# A minibinder for a helical face of a Desulfomicrobium hemerythrin-like protein

The surface covered by the binder was a mostly helical strip on a hemerythrin-like metal-binding protein from Desulfomicrobium. Acidic side chains alternated along it with leucines and other nonpolar residues. The binder was a 79-residue, three-helix miniprotein.

Target sequence: MNKKIVWDQSFETNIPEVDTQHQRLVEIIGTLADGIGCASMDDLQAVLAQLKEYAQYHFRTEETIMDAAGYADLAEHRDEHLAFVDQLQLFDLDIILASEGLAWDMYHFLSGWLTNHILVVDKKFSTSLSV

Starting binder sequence: MTPDEKGFEAYAAFLMDFFEKNGASERSKNYLRALRAHFRQYMAENPDLPPERDKIKVAIYEQALDKGLARVRKELAAQ

All structures and outcomes described here were computed, and none was measured. Each mutant was built on the best design so far, the incumbent, and compared with it. The first incumbent was the starting design, which could not be placed reliably on the target. Mutations always refer to the binder, and because each mutant carried several, their individual effects could only be inferred.

## The binder's second and third helices

The N30D, L35R, R71A mutant showed poorer predicted binding. It added opposite charges to the second helix, one at the expense of a leucine, and removed an arginine from the third. Its position on the target was as uncertain as its parent's, so no contact could explain the decline.

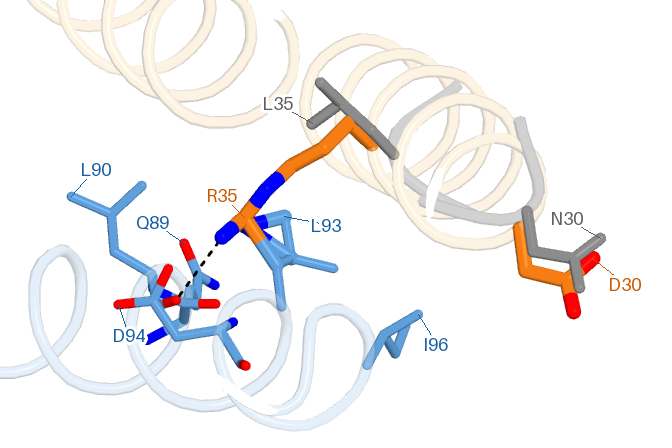
L35R and N30D with target residues including Leu90, Leu93 and Asp94; in the close-ups, old side chains are gray, new ones orange and target residues blue. Only one of the repeated predictions is pictured each time, with dashes for its possible hydrogen bonds; the text counts only contacts that most of the models share.

Once R27Q, A34P, R53Y and R71L were introduced, binding was expected to decrease. Three arginines were lost, which may have been unfavorable opposite an acidic surface, and proline at 34 could have disrupted the second helix. Without a dependable model of the complex, both explanations remained conjecture.

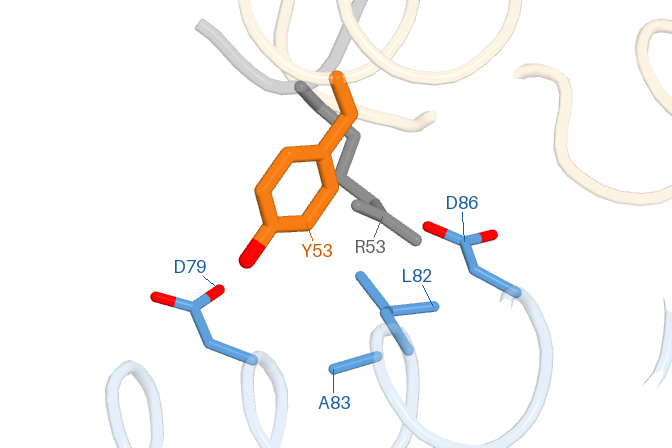
R53Y with target Asp79, Leu82, Ala83 and Asp86.

With R53V, I60E and Y61H, the modelled hold on the target was essentially unchanged. This mutant could be placed, but its new third-helix residues offered little. Val53 had no lasting contact, His61 only grazed the target's Asp86 and Leu90, and Glu60 brought a negative charge close to Asp86, a pairing that would be expected to repel. The starting design was retained.

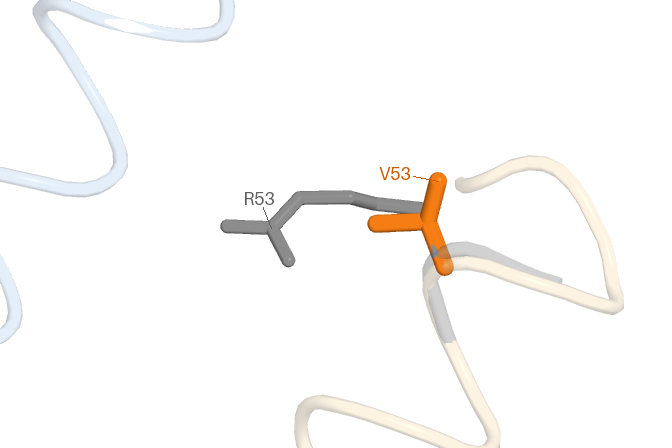
R53V, with the old binder superimposed on the new pose and no target residue near enough to draw.

The combination R27M, A34I, Y61F was predicted to bind more loosely than the incumbent. All three mutations increased hydrophobicity, yet the binder found no well-defined position, and the loss could not be traced to a contact.

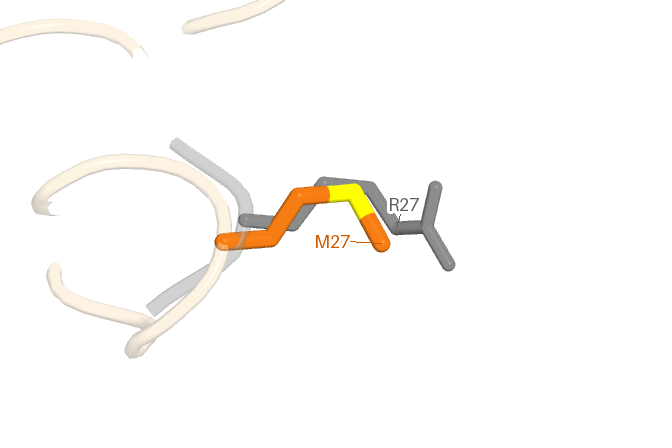
R27M, with the old binder superimposed on the new pose and no target residue within drawing range.

The A34W, L35F, Y61L mutant showed weaker computed binding. It put bulky aromatic rings side by side on the second helix and exchanged a third-helix tyrosine for leucine. The docking remained unresolved, leaving open whether the rings crowded the interface.

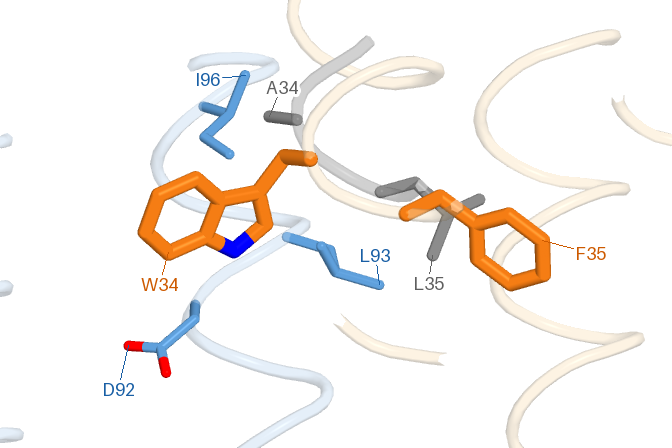
A34W and L35F with target Asp92, Leu93 and Ile96.

After R27Q, Y42E and I56F, binding was expected to stay about level. The second helix became more negative and the third gained a phenylalanine. Since neither design had a trustworthy placement, the tie said little about these positions, and the mutations were dropped.

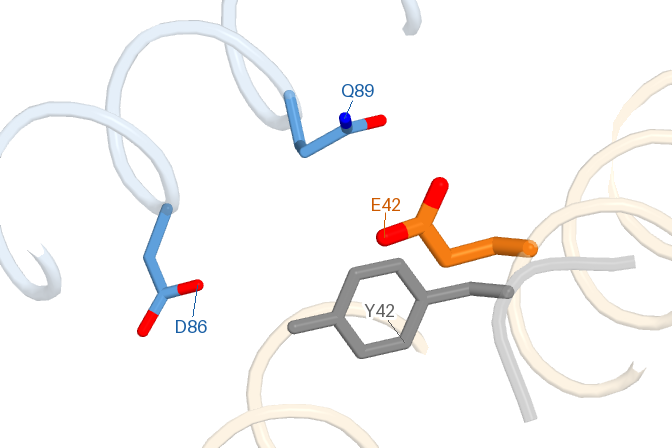
Y42E with target Asp86 and Gln89.

## Positions facing Leu97 and the middle of the target helix

With R27K, R53A, Y61F and R71Q, the predicted grip was about the same. Here the binder did take up a defined position. Its Lys27, on the second helix, lay against the target's Leu97 and hydrogen-bonded to that residue's backbone, while Gln71 on the third helix also rested on Leu97. Ala53 and Phe61 made no persistent contacts, so the interactions around Leu97 may have lacked support elsewhere. The incumbent stood.

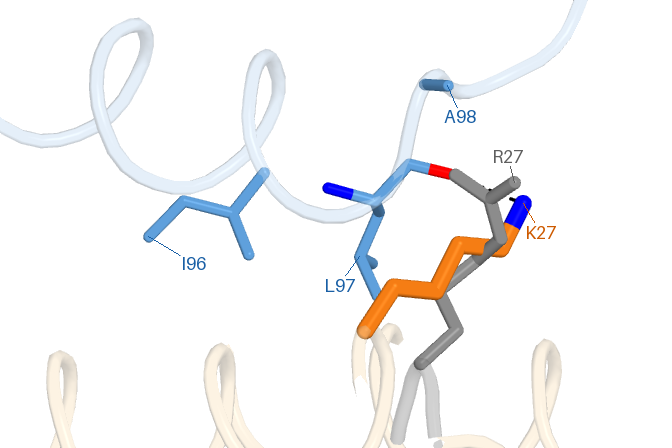
R27K with target Ile96, Leu97 and Ala98.

The set Y31N, A34L, I60Y was computed to be on par with the incumbent. It removed an aromatic ring from the second helix, enlarged a nearby alanine and added a ring to the third helix. No credible binding geometry emerged to interpret, and the starting design was kept.

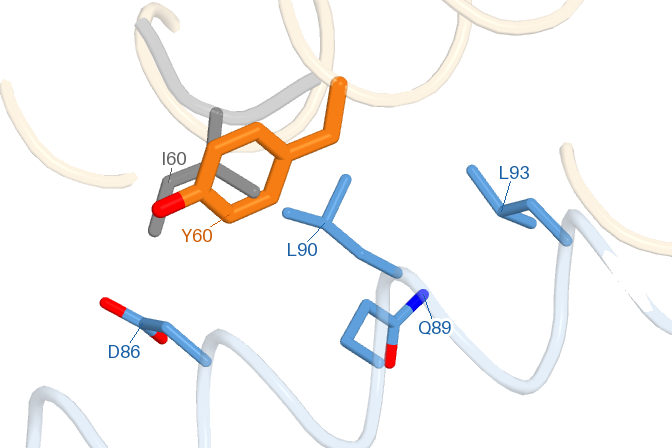
I60Y with target Asp86, Gln89, Leu90 and Leu93.

The R27K, E45D, K57H mutant showed far better predicted binding and became the incumbent. Where the parent had no settled position, the binder's Lys27 now lay across the target's Ile96 and Leu97. His57, on the third helix, nestled against Leu82 and Ala83 and hydrogen-bonded to Asp86. Asp45 had no consistent contact.

Histidine suited this mixed patch chemically, since its flat ring can cover nonpolar groups while donating a hydrogen bond to a carboxylate. R27K had already appeared in a mutant that merely tied, so the gain may have depended on engaging both parts of the strip, although no mutation was isolated.

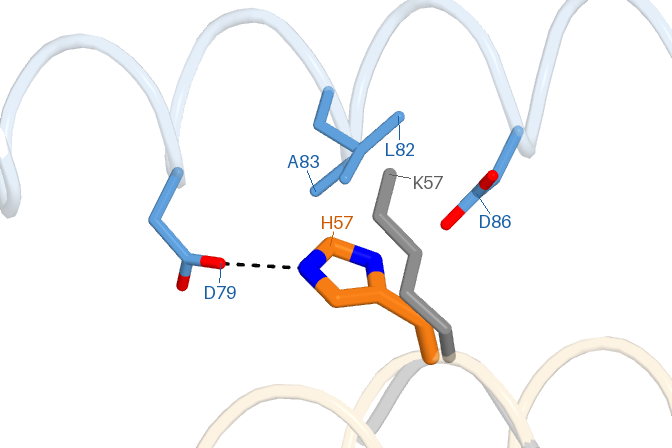
K57H with target Asp79, Leu82, Ala83 and Asp86, the old binder superimposed on the new pose.

When K27L, A64D and R71M were applied to this design, binding was expected to fall sharply. The binder's Lys27 had covered the target's Ile96 and Leu97, Arg71 had leaned on Leu97, and Ala64 had just brushed Leu90 and Leu93. The mutant could no longer be placed reliably. Two positive charges had been removed opposite an acidic target, and a carboxylate had been introduced beside leucines, either of which could have contributed.

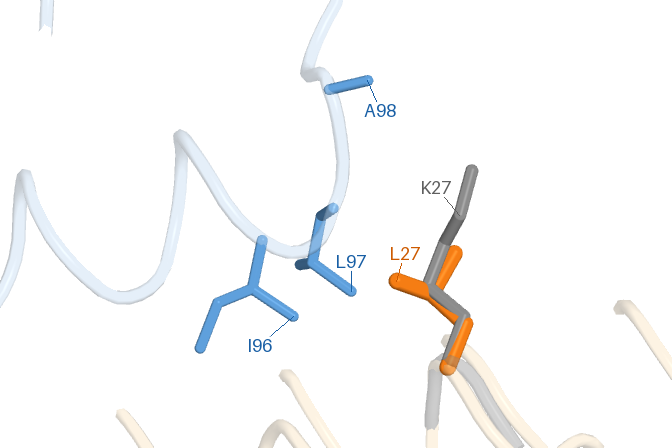
K27L with target Ile96, Leu97 and Ala98, the mutant superimposed on the earlier design's pose.

## The surface around Asp86 and its flanks

With R53Y, I60R, Y61H and R71K, the modelled hold tightened greatly, and all four were carried forward. The binder's Ile60 had simply rested on the target's Asp86 and Leu90. Arg60 kept that packing, extended it to Ala83 and formed a salt bridge with Asp86. His61 preserved the hydrogen bond that Tyr61 had made to Asp86, with less packing. Tyr53 stayed against Asp79 but gave up the salt bridge of Arg53, and Lys71 added a backbone hydrogen bond to the existing contact with Leu97.

Unmutated binder residues also adjusted. His38 took up a hydrogen bond to Asp86 as His57 relinquished its own, Tyr42 moved against Asp86, and Tyr31 reached Ile96. The gain plausibly reflected this fuller enclosure of Asp86, with arginine supplying both a countercharge and an aliphatic stem for the nonpolar neighbors.

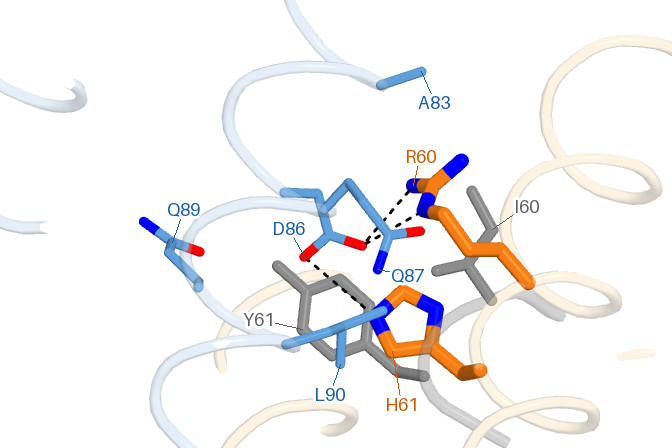
I60R and Y61H with target Ala83, Asp86, Gln87, Gln89 and Leu90.

The mutant carrying Y42I, Y53R and R60I was predicted to be looser than the new incumbent. The binder's Ile42 still met the target's Leu82 and Asp86, and Arg53 stayed on Asp79 while forming a salt bridge with Glu80. Ile60, however, touched only Leu90, losing Ala83 and the salt bridge to Asp86.

Elsewhere, His57 switched its hydrogen bond from Asp79 back to Asp86 and His61 gained Leu90, while Tyr31 left Ile96 and His38 left Leu93. The result suggested that a peripheral salt bridge was a poor exchange for the central one and the packing that went with it.

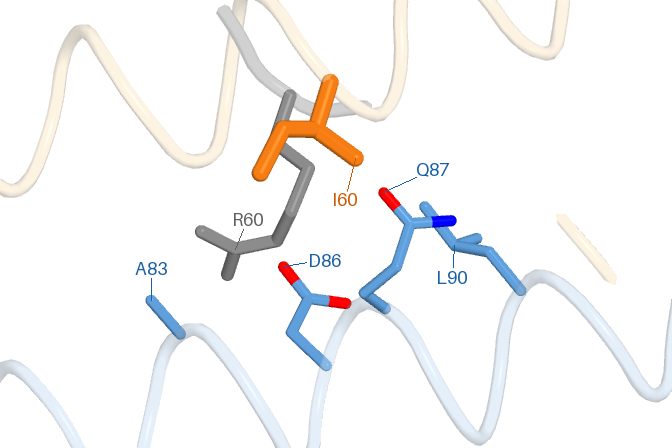
R60I with target Ala83, Asp86, Gln87 and Leu90.

The K27Y, L49Y, H57L mutant showed much poorer predicted binding. In the incumbent, Lys27 covered the target's Ile96 and Leu97, the loop residue Leu49 skimmed Asp79 and Leu82, and His57 hydrogen-bonded to Asp79 while lying over Leu82 and Ala83. The mutant had no well-defined binding mode. Leucine could not reproduce the histidine's hydrogen bond, and tyrosine lacked the lysine's charge and flexibility, so both ends of the interface may have suffered.

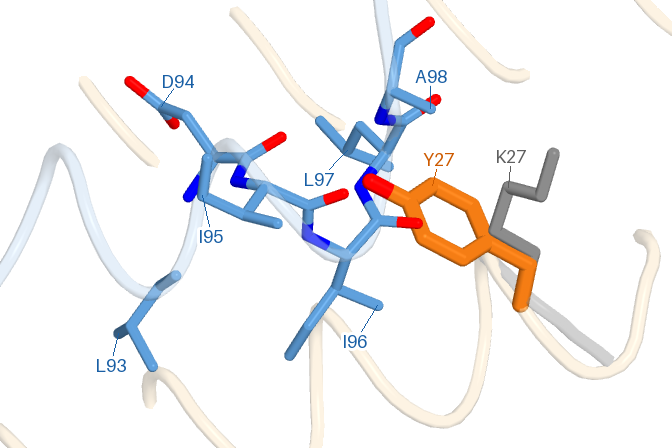
K27Y with target residues Leu93 through Ala98, the mutant superimposed on the earlier design's pose.

Once H57E, R60I, H61R and K67Y were made, binding was expected to drop steeply. The binder's His57 and His61 had hydrogen-bonded to the target's Asp79 and Asp86, respectively, and Arg60 and Lys67 had formed salt bridges with Asp86 and Asp94. The mutant's placement became uncertain. Glutamate at 57 would have faced acidic residues, and the new arginine at 61 apparently did not make up for the lost partners.

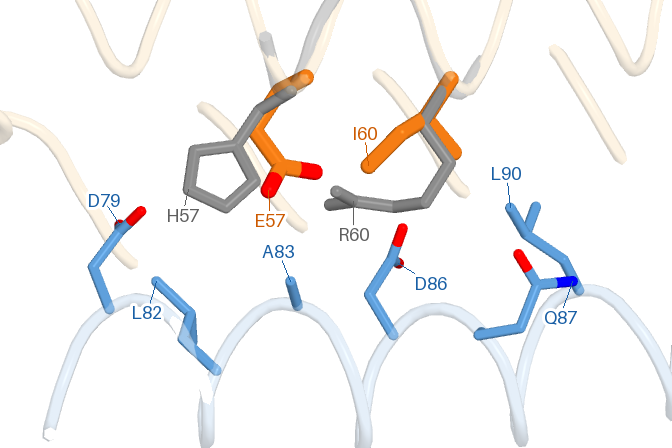
R60I and H57E with target residues including Asp79, Leu82, Asp86 and Leu90, the mutant superimposed on the earlier design's pose.

With H38K, L49A, R60Q and K67L, the computed grip loosened greatly. The binder's His38 had hydrogen-bonded to the target's Asp86 and lain against Gln89 and Leu93, whereas Leu49 had been marginal. Neutral residues at 60 and 67 could not retain the salt bridges to Asp86 and Asp94, and the complex was again poorly defined. Loss of those charge pairs was a plausible cause, but could not be separated from loss of the histidine ring.

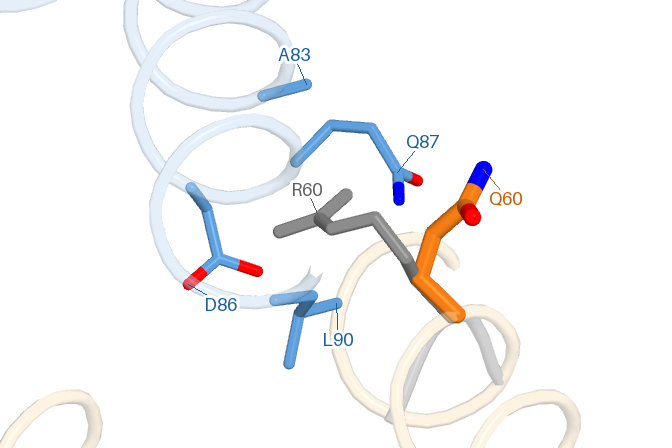
R60Q with target Ala83, Asp86, Gln87 and Leu90, the mutant superimposed on the earlier design's pose.

## The edges of the site at Asp79 and Leu97

The combination E5Q, I56K, A64S, K71Q was predicted to bind more tightly and replaced the incumbent. The binder's Ile56 had made no sustained contact, but Lys56 formed a salt bridge with the target's Asp79. Position 5, on the first helix, still had no steady contact, and Ser64 grazed Leu90 as the alanine had. Gln71 kept the packing on Leu97 but lost the backbone hydrogen bond, which Lys27 now supplied. Tyr31 also gained packing and a hydrogen bond with Asp94. Better pairing of the two outer aspartates was a reasonable explanation for the improvement.

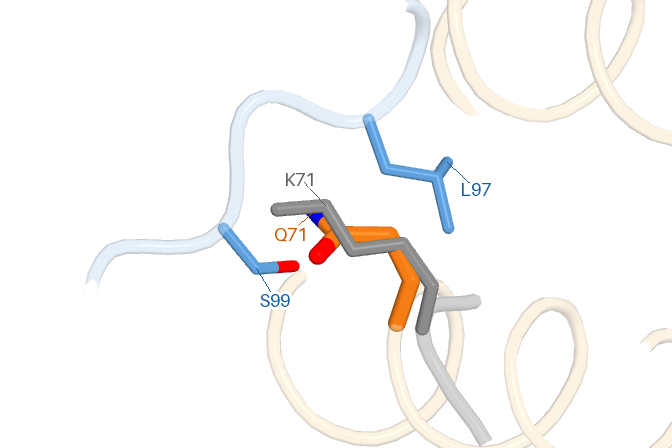
K71Q with target Leu97 and Ser99.

## The resulting interface

This last mutant was the best overall, with a confidently modelled interface and far better predicted binding than the starting design. Relative to the start, it carried E5Q, R27K, E45D, R53Y, I56K, K57H, I60R, Y61H, A64S and R71Q.

Final binder sequence: MTPDQKGFEAYAAFLMDFFEKNGASEKSKNYLRALRAHFRQYMADNPDLPPEYDKKHVARHEQSLDKGLAQVRKELAAQ

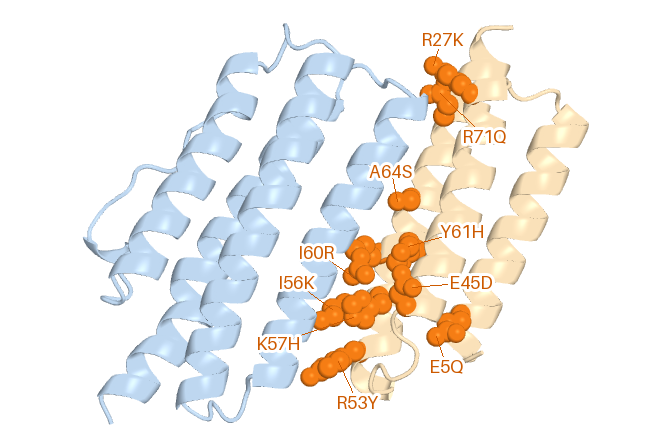
The whole final complex, with the target pale blue, the binder pale orange and side chains that differ from the start shown as orange spheres.

The predictions favored a binder that paired each of the target's aspartates along the strip with a positive charge and a hydrogen-bond donor. At the center, Asp86 was met by the binder's Arg60, His38 and His61. Asp79 was met by Lys56 and His57, and Asp94 by Lys67 and Tyr31.

They also favored covering the intervening nonpolar residues with rings and long side chains. The binder's Tyr42, Asn46 and His57 covered the target's Leu82, Arg60 and His61 covered Leu90, and Tyr31, Leu35 and His38 covered Leu93. At the end of the strip, Tyr31 reached Ile96 and Leu97, while Lys27 both packed against Leu97 and bonded to its backbone. Position 71 was more permissive, as arginine, lysine and glutamine all maintained contact with Leu97.

The predictions argued against acidic residues at binder positions 57, 60 and 64, and against exchanging Lys27, His57, Arg60 or Lys67 for hydrophobic side chains, although these changes were only examined in combination. Overall, the favored side chains could pack against the target's nonpolar residues while offering a charged or hydrogen-bonding tip to a neighboring polar group.